Changing a nanobody against a Cannabaceae S-protein homolog

The target, an S-protein homolog from Cannabaceae: MRMNNNSISIFGVILGLLLCMNNYSCVNAEYTVYITNFLDVNTTVSVHCKSADDDLGTHIVSYGDNFNWSFNINFFRTTLFYCDMSTSKGDLKGHFVVFDAQKYDCHDNKCYWDVSKSGLYLFNYRLNKYELQYSWPKSIVANQ

The starting nanobody, numbered sequentially rather than by an antibody scheme: EVQLVESGGGLVQAGGSLRLSCVASGINISKARLAWYRQPPGNERDWVATISSNIPIYADSVKGRFTVSRDNAKNTLYLQMNSLEPEDTATYYCWDEYNNIWGQGTLVTVSS

Modelled complex:
């Protein structure tokens, strides 16, 4: 099954895709994102996350609880999830990218987000601590 | 003033268990981001685990053997250590990440 140089480029890509899809590493590359409410005991957060292909619906997360989901990234590594979040008190609201296959390198394919009063923190395994990634936008609600 | 006080260290045989406590004052532990670190004799402090609300995260060396929990009524953080190995010998510290406050530590010695 030998191919000339031009045919190799096309069959090589197709065969590479098939081998990658059947390769244990590619098939087992499952990611999980956790969104934890670290606000306070009296405040819930509404979390509505989407990708290009999926709408995860709206979830009300109580203090100390989390919303999480698992997924495989697409072959071209363009998988992206974004979430709209708002607090039950109505004082904090925002739109955040919480997974980007080209940007976030979460340890063991697990991304741990804390939603706090100062913003969204992501756990950094290199530093062994949560680091602020986003502040809450100022008073978007006052736009009305 | 924020203070953290560890206790529960001691001598234990390999394969044994200990539970460490970290009693907090001056903060509400349910709203704190807390961690356990350990310092083996003659070595630097190593991260063991972090807990934020109810989500614990563990160093690879302790996964499946150590469990972090908290008791909000007692304002206390716990580290349950099972299947202890001689390499777990260290002084164990609790850390309040936000305030950057350390306890004084409690010594754990695991004999073979």

All structures and binding outcomes here are computed predictions, not lab measurements.

1. I'd call Thr50→Arg and Ala59→Phe in the nanobody's CDR2, plus Tyr98→Arg in CDR3, a predicted winner over the starting design. Arg50 still rests against target Phe123 and adds a hydrogen bond to target Asn128. Where Tyr98 had no steady contact, Arg98 lies against target Phe38 and Tyr63, hydrogen-bonding to Tyr63 and the backbone of Phe38 and Leu39. Phe59 only grazes target Tyr125. Arginine's reach plausibly helps, though no change is isolated. This becomes the template.

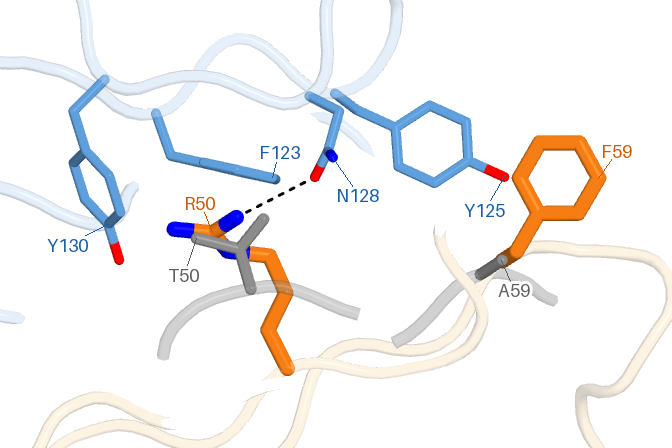
Thr50→Arg and Ala59→Phe with target Phe123, Tyr125, Asn128 and Tyr130 (old side chains gray, new orange, target blue). The close-ups each come from a single predicted structure, whose polar contacts are dashed; only those that persist from model to model count as bonds in the text.

2. The binder with Lys31→Arg in CDR1, Arg50→Leu and Arg98→Ile is predicted to underperform the template. Position 31 loses its salt bridge to target Asp65. Leu50 and Ile98 still touch target Phe123 and Phe38 respectively, but their side chains cannot hydrogen-bond. Any of these losses could contribute.

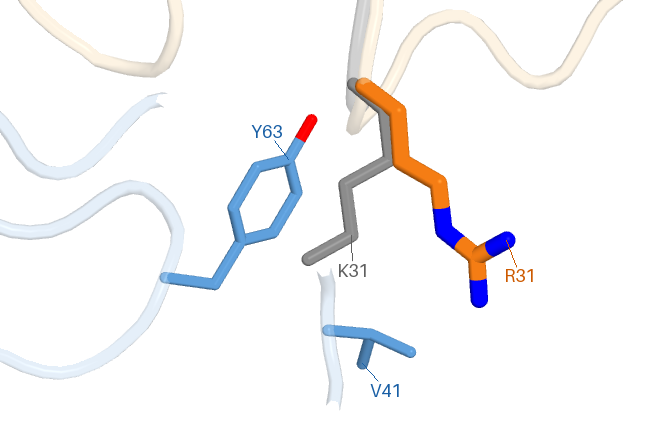
Lys31→Arg with target Val41 and Tyr63, the old binder laid onto the new pose.

3. For Arg50→Ala, Ile55→Val and Phe59→Asn, all in CDR2, the predicted verdict is strongly destabilizing for binding. No reliable pose emerges, so the new contacts are unknown. Smaller side chains may give up Arg50's reach to target Asn128 and Ile55's fit against target Tyr34 and Tyr112.

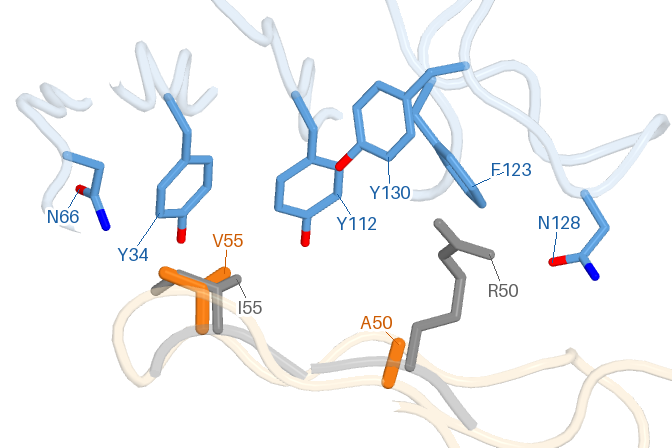
Ile55→Val and Arg50→Ala with target Tyr34, Asn66, Tyr112, Phe123, Asn128 and Tyr130.

4. I'd call Arg33→His in CDR1, with Ile55→Pro and Ile57→Tyr in CDR2, a big predicted loser. The placement is again too uncertain to read. In the template, Arg33 lies against target Phe38 and Tyr130 and salt-bridges to target Asp114, a job that a shorter, mostly neutral histidine probably cannot do. Both isoleucines also contact target Tyr112, so the blame may be shared.

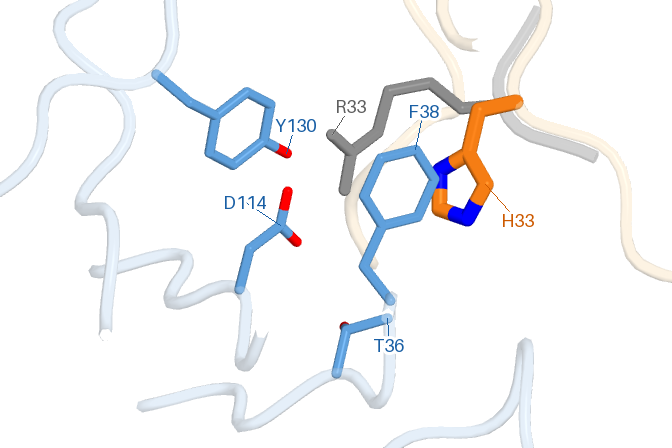
Arg33→His with target Thr36, Phe38, Asp114 and Tyr130, the variant laid onto the template's pose.

5. The binder with Ser53→Gly in CDR2, Phe59→Ala and Arg98→Phe roughly matches the template in predicted binding. Gly53 drops serine's hydrogen bonds to target Gly64 and Asn66, Ala59 still brushes target Tyr125, and Phe98 keeps only the contact with target Phe38. Those hydrogen bonds may be dispensable, or the changes may offset each other. The template stays.

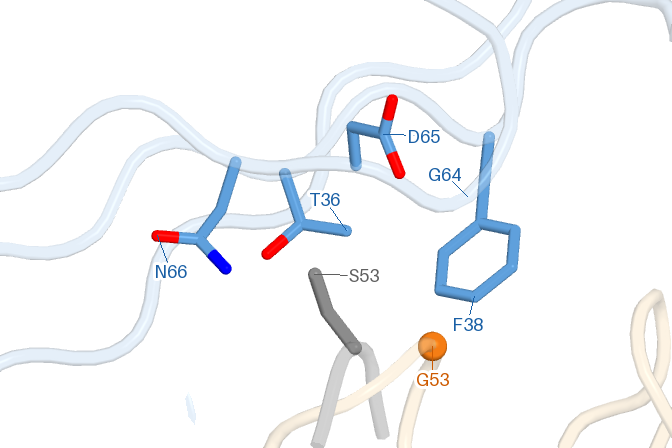
Ser53→Gly with target Thr36, Phe38, Gly64, Asp65 and Asn66.

6. Ile55→Phe alone comes out as destabilizing for predicted binding. The ring keeps isoleucine's contacts with target Tyr34 and Tyr112 and adds target Asn66. However, the binder's Ser53 loses hydrogen bonds to Asn66, and its Arg98 loses one to target Phe38. I suspect the extra bulk nudges the loops out of place.

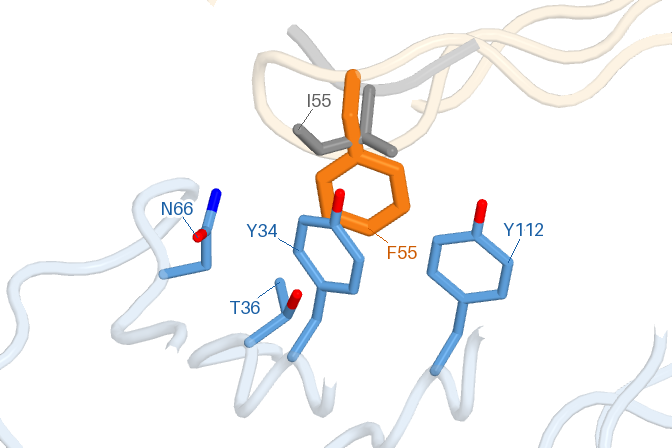
Ile55→Phe with target Tyr34, Thr36, Asn66 and Tyr112.

7. I'd call Arg33→Tyr a heavy loser for predicted binding. The complex has no trustworthy arrangement. Tyrosine could in principle lie against target Phe38 and Tyr130, but it brings no positive charge for target Asp114, which may be the problem.

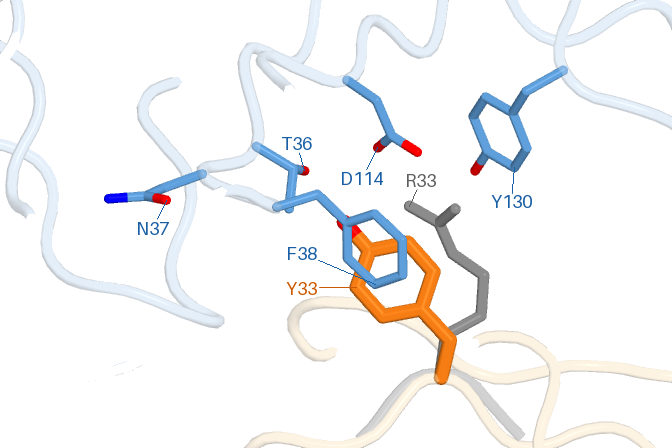
Arg33→Tyr with target Thr36, Asn37, Phe38, Asp114 and Tyr130, the variant laid onto the template's pose.

8. The binder with Ile55→Thr is expected to fall far short of the template. The pose shifts, Thr55 finds no lasting partner, and the binder's Ser53 loses hydrogen bonds to target Asn66. Threonine is branched like isoleucine but smaller and polar, so target Tyr34 and Tyr112 seem to need more hydrocarbon against them.

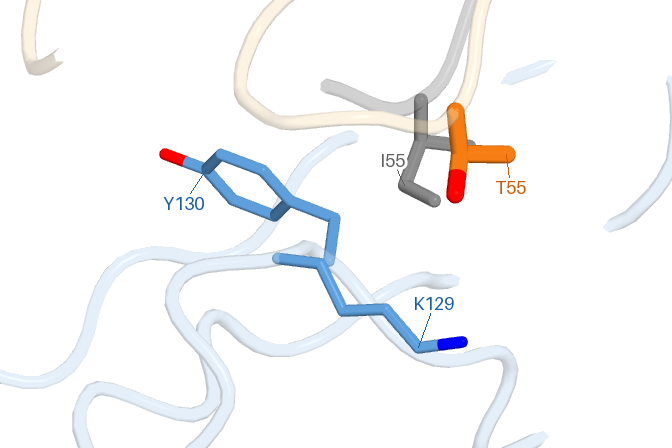
Ile55→Thr with target Lys129 and Tyr130, the old binder laid onto the new pose.

9. With Arg33→Met, Arg50→Lys and Phe59→Met, the computed verdict is severely destabilizing for binding. There is no dependable pose to inspect. Methionine is long but cannot salt-bridge to target Asp114. That loss might be enough, so this says little about lysine at 50.

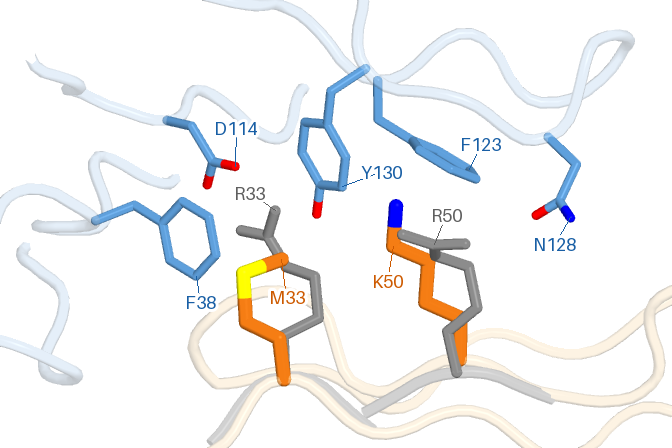
Arg33→Met and Arg50→Lys with target Phe38, Asp114, Phe123, Asn128 and Tyr130, the variant laid onto the template's pose.

10. I'd call Pro56→Ile in CDR2 a predicted winner. Both residues merely skim target Tyr112, so direct contact doesn't explain it. Nearby, the binder's Asn54 gains a hydrogen bond to target Asn66, while its Ser53 loses contacts with target Gly64, Asp65 and Asn66. Removing proline's backbone constraint may let the loop settle differently. This is the new template.

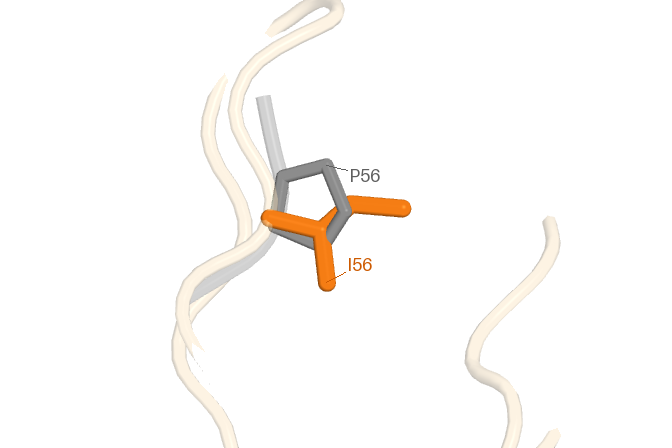
Pro56→Ile, with no target residue close enough to draw.

11. The binder with Ser52→Gln in CDR2 is predicted to outbind the template. Ser52 had no steady partner there, whereas Gln52 sits against target Phe38 and Gly64. The longer side chain probably fills a gap. It joins the template.

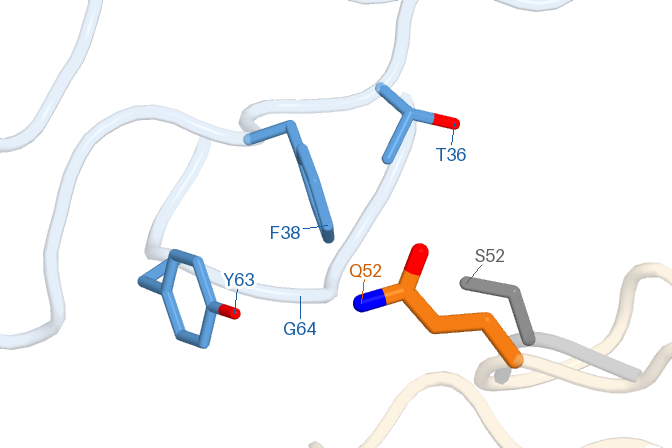
Ser52→Gln with target Thr36, Phe38, Tyr63 and Gly64.

12. For Arg50→Thr, with Arg98→His and Asn100→Asp in CDR3, the modelled verdict is destabilizing for binding. Thr50 loses target Phe123 and Asn128, and the binder's framework Tyr37 also loses its hydrogen bond to Asn128. His98 holds target Tyr63 but releases Phe38 and Leu39. Position 100 makes no steady contact either way, so I suspect the arginine replacements.

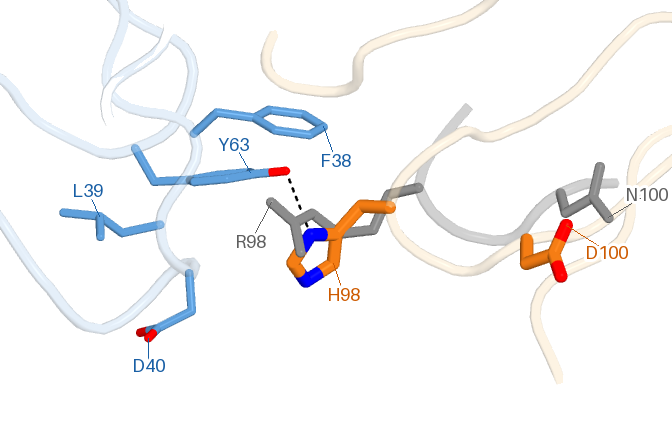
Arg98→His and Asn100→Asp with target Phe38, Leu39, Asp40 and Tyr63.

13. I'd call Arg33→Gln a major predicted loser. Gln33 still touches target Phe38 but loses target Tyr130 and the salt bridge to Asp114. Every replacement tried at 33 fits the idea that this site needs both length and positive charge.

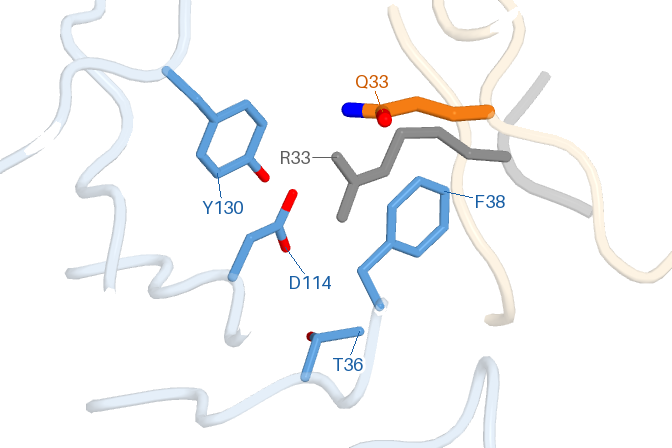
Arg33→Gln with target Thr36, Phe38, Asp114 and Tyr130.

14. The binder with Asn54→Arg in CDR2 trails the template in predicted binding. Asn54 hydrogen-bonds to target Asn66, while Arg54 settles on nothing. A short amide apparently suits this close partner better than a long, charged chain.

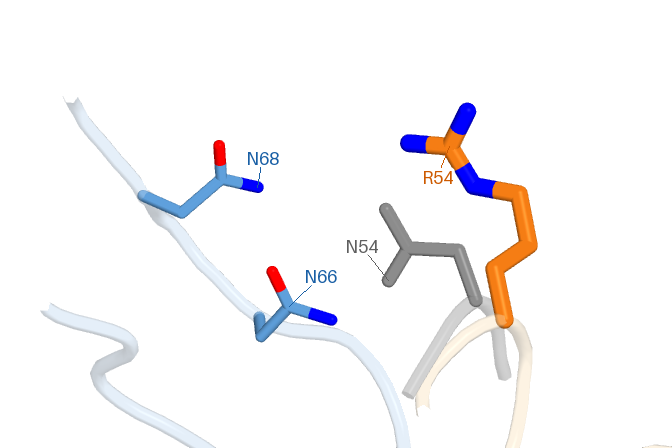
Asn54→Arg with target Asn66 and Asn68.

15. Arg50→His, Ser53→Gly and Ile55→Pro together are predicted to be sharply destabilizing for binding. His50 keeps target Phe123 and the hydrogen bond to Asn128, and adds Tyr130. Gly53 barely reaches the target, much like the serine before it. Pro55 retains target Tyr34 and Tyr112 but loses Asn66, and the binder's Lys31 loses its salt bridge to target Asp65. Proline may distort the loop, though it isn't tested alone.

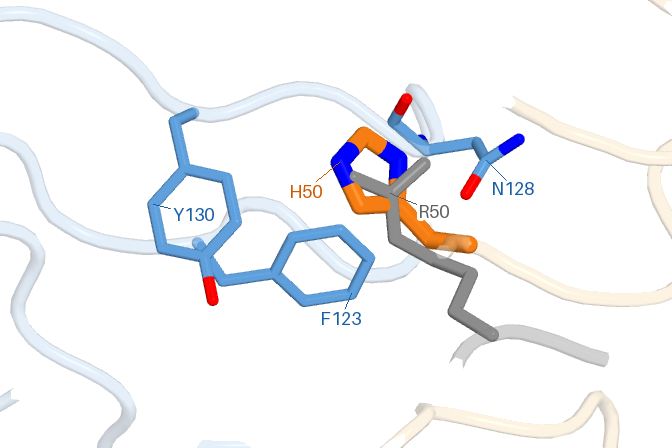
Arg50→His with target Phe123, Asn128 and Tyr130.

16. I'd call Ile55→Leu neutral for predicted binding. Leucine gives up target Asn66 but still covers target Tyr34 and Tyr112, suggesting that size and hydrophobicity matter more here than branching. The template keeps isoleucine.

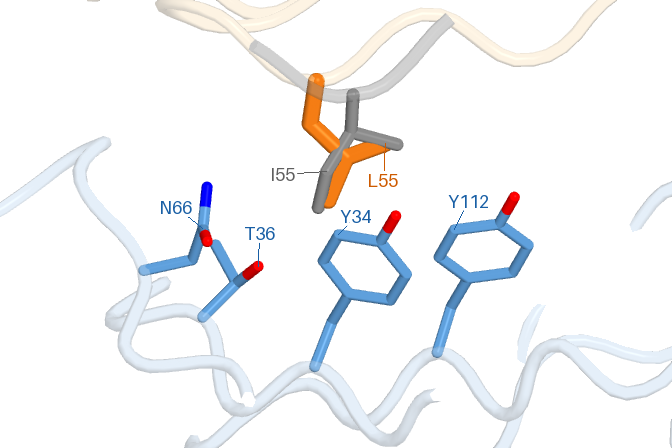
Ile55→Leu with target Tyr34, Thr36, Asn66 and Tyr112.

The best design is variant 11, carrying Thr50→Arg, Ser52→Gln, Pro56→Ile, Ala59→Phe and Tyr98→Arg. It has a confidently modelled interface and is predicted to bind far better than the starting design.

Its sequence: EVQLVESGGGLVQAGGSLRLSCVASGINISKARLAWYRQPPGNERDWVARIQSNIIIYFDSVKGRFTVSRDNAKNTLYLQMNSLEPEDTATYYCWDERNNIWGQGTLVTVSS

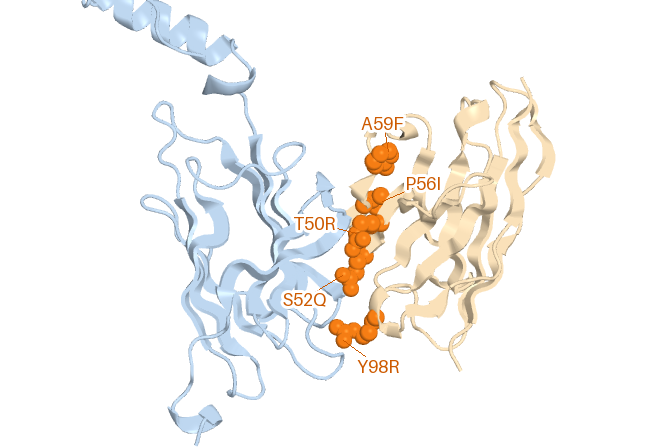
The whole final complex, target pale blue and binder pale orange, with side chains that differ from the start as orange spheres.

Against this target, the predictions most clearly favor arginine at binder position 33, pairing with target Asp114 beside Phe38 and Tyr130, and isoleucine or leucine at 55, against target Tyr34 and Tyr112. They also favor glutamine at 52 to reach target Phe38 and Gly64, asparagine at 54 for target Asn66, and isoleucine over proline at 56.

The predictions lean toward arginine at binder position 50, by target Phe123 and Asn128, and at 98, by target Phe38 and Tyr63. Neither is isolated, and phenylalanine at 98 appears in a variant that ties. The modelled interface also uses the binder's Ile57 against target Tyr112 and Phe123, its framework Trp47 against target Tyr125, and salt bridges from its Lys31 and Lys63 to target Asp65 and Asp108. The changes to avoid, going by the predictions, are an uncharged residue at 33, a small polar or bulky aromatic one at 55, and arginine at 54.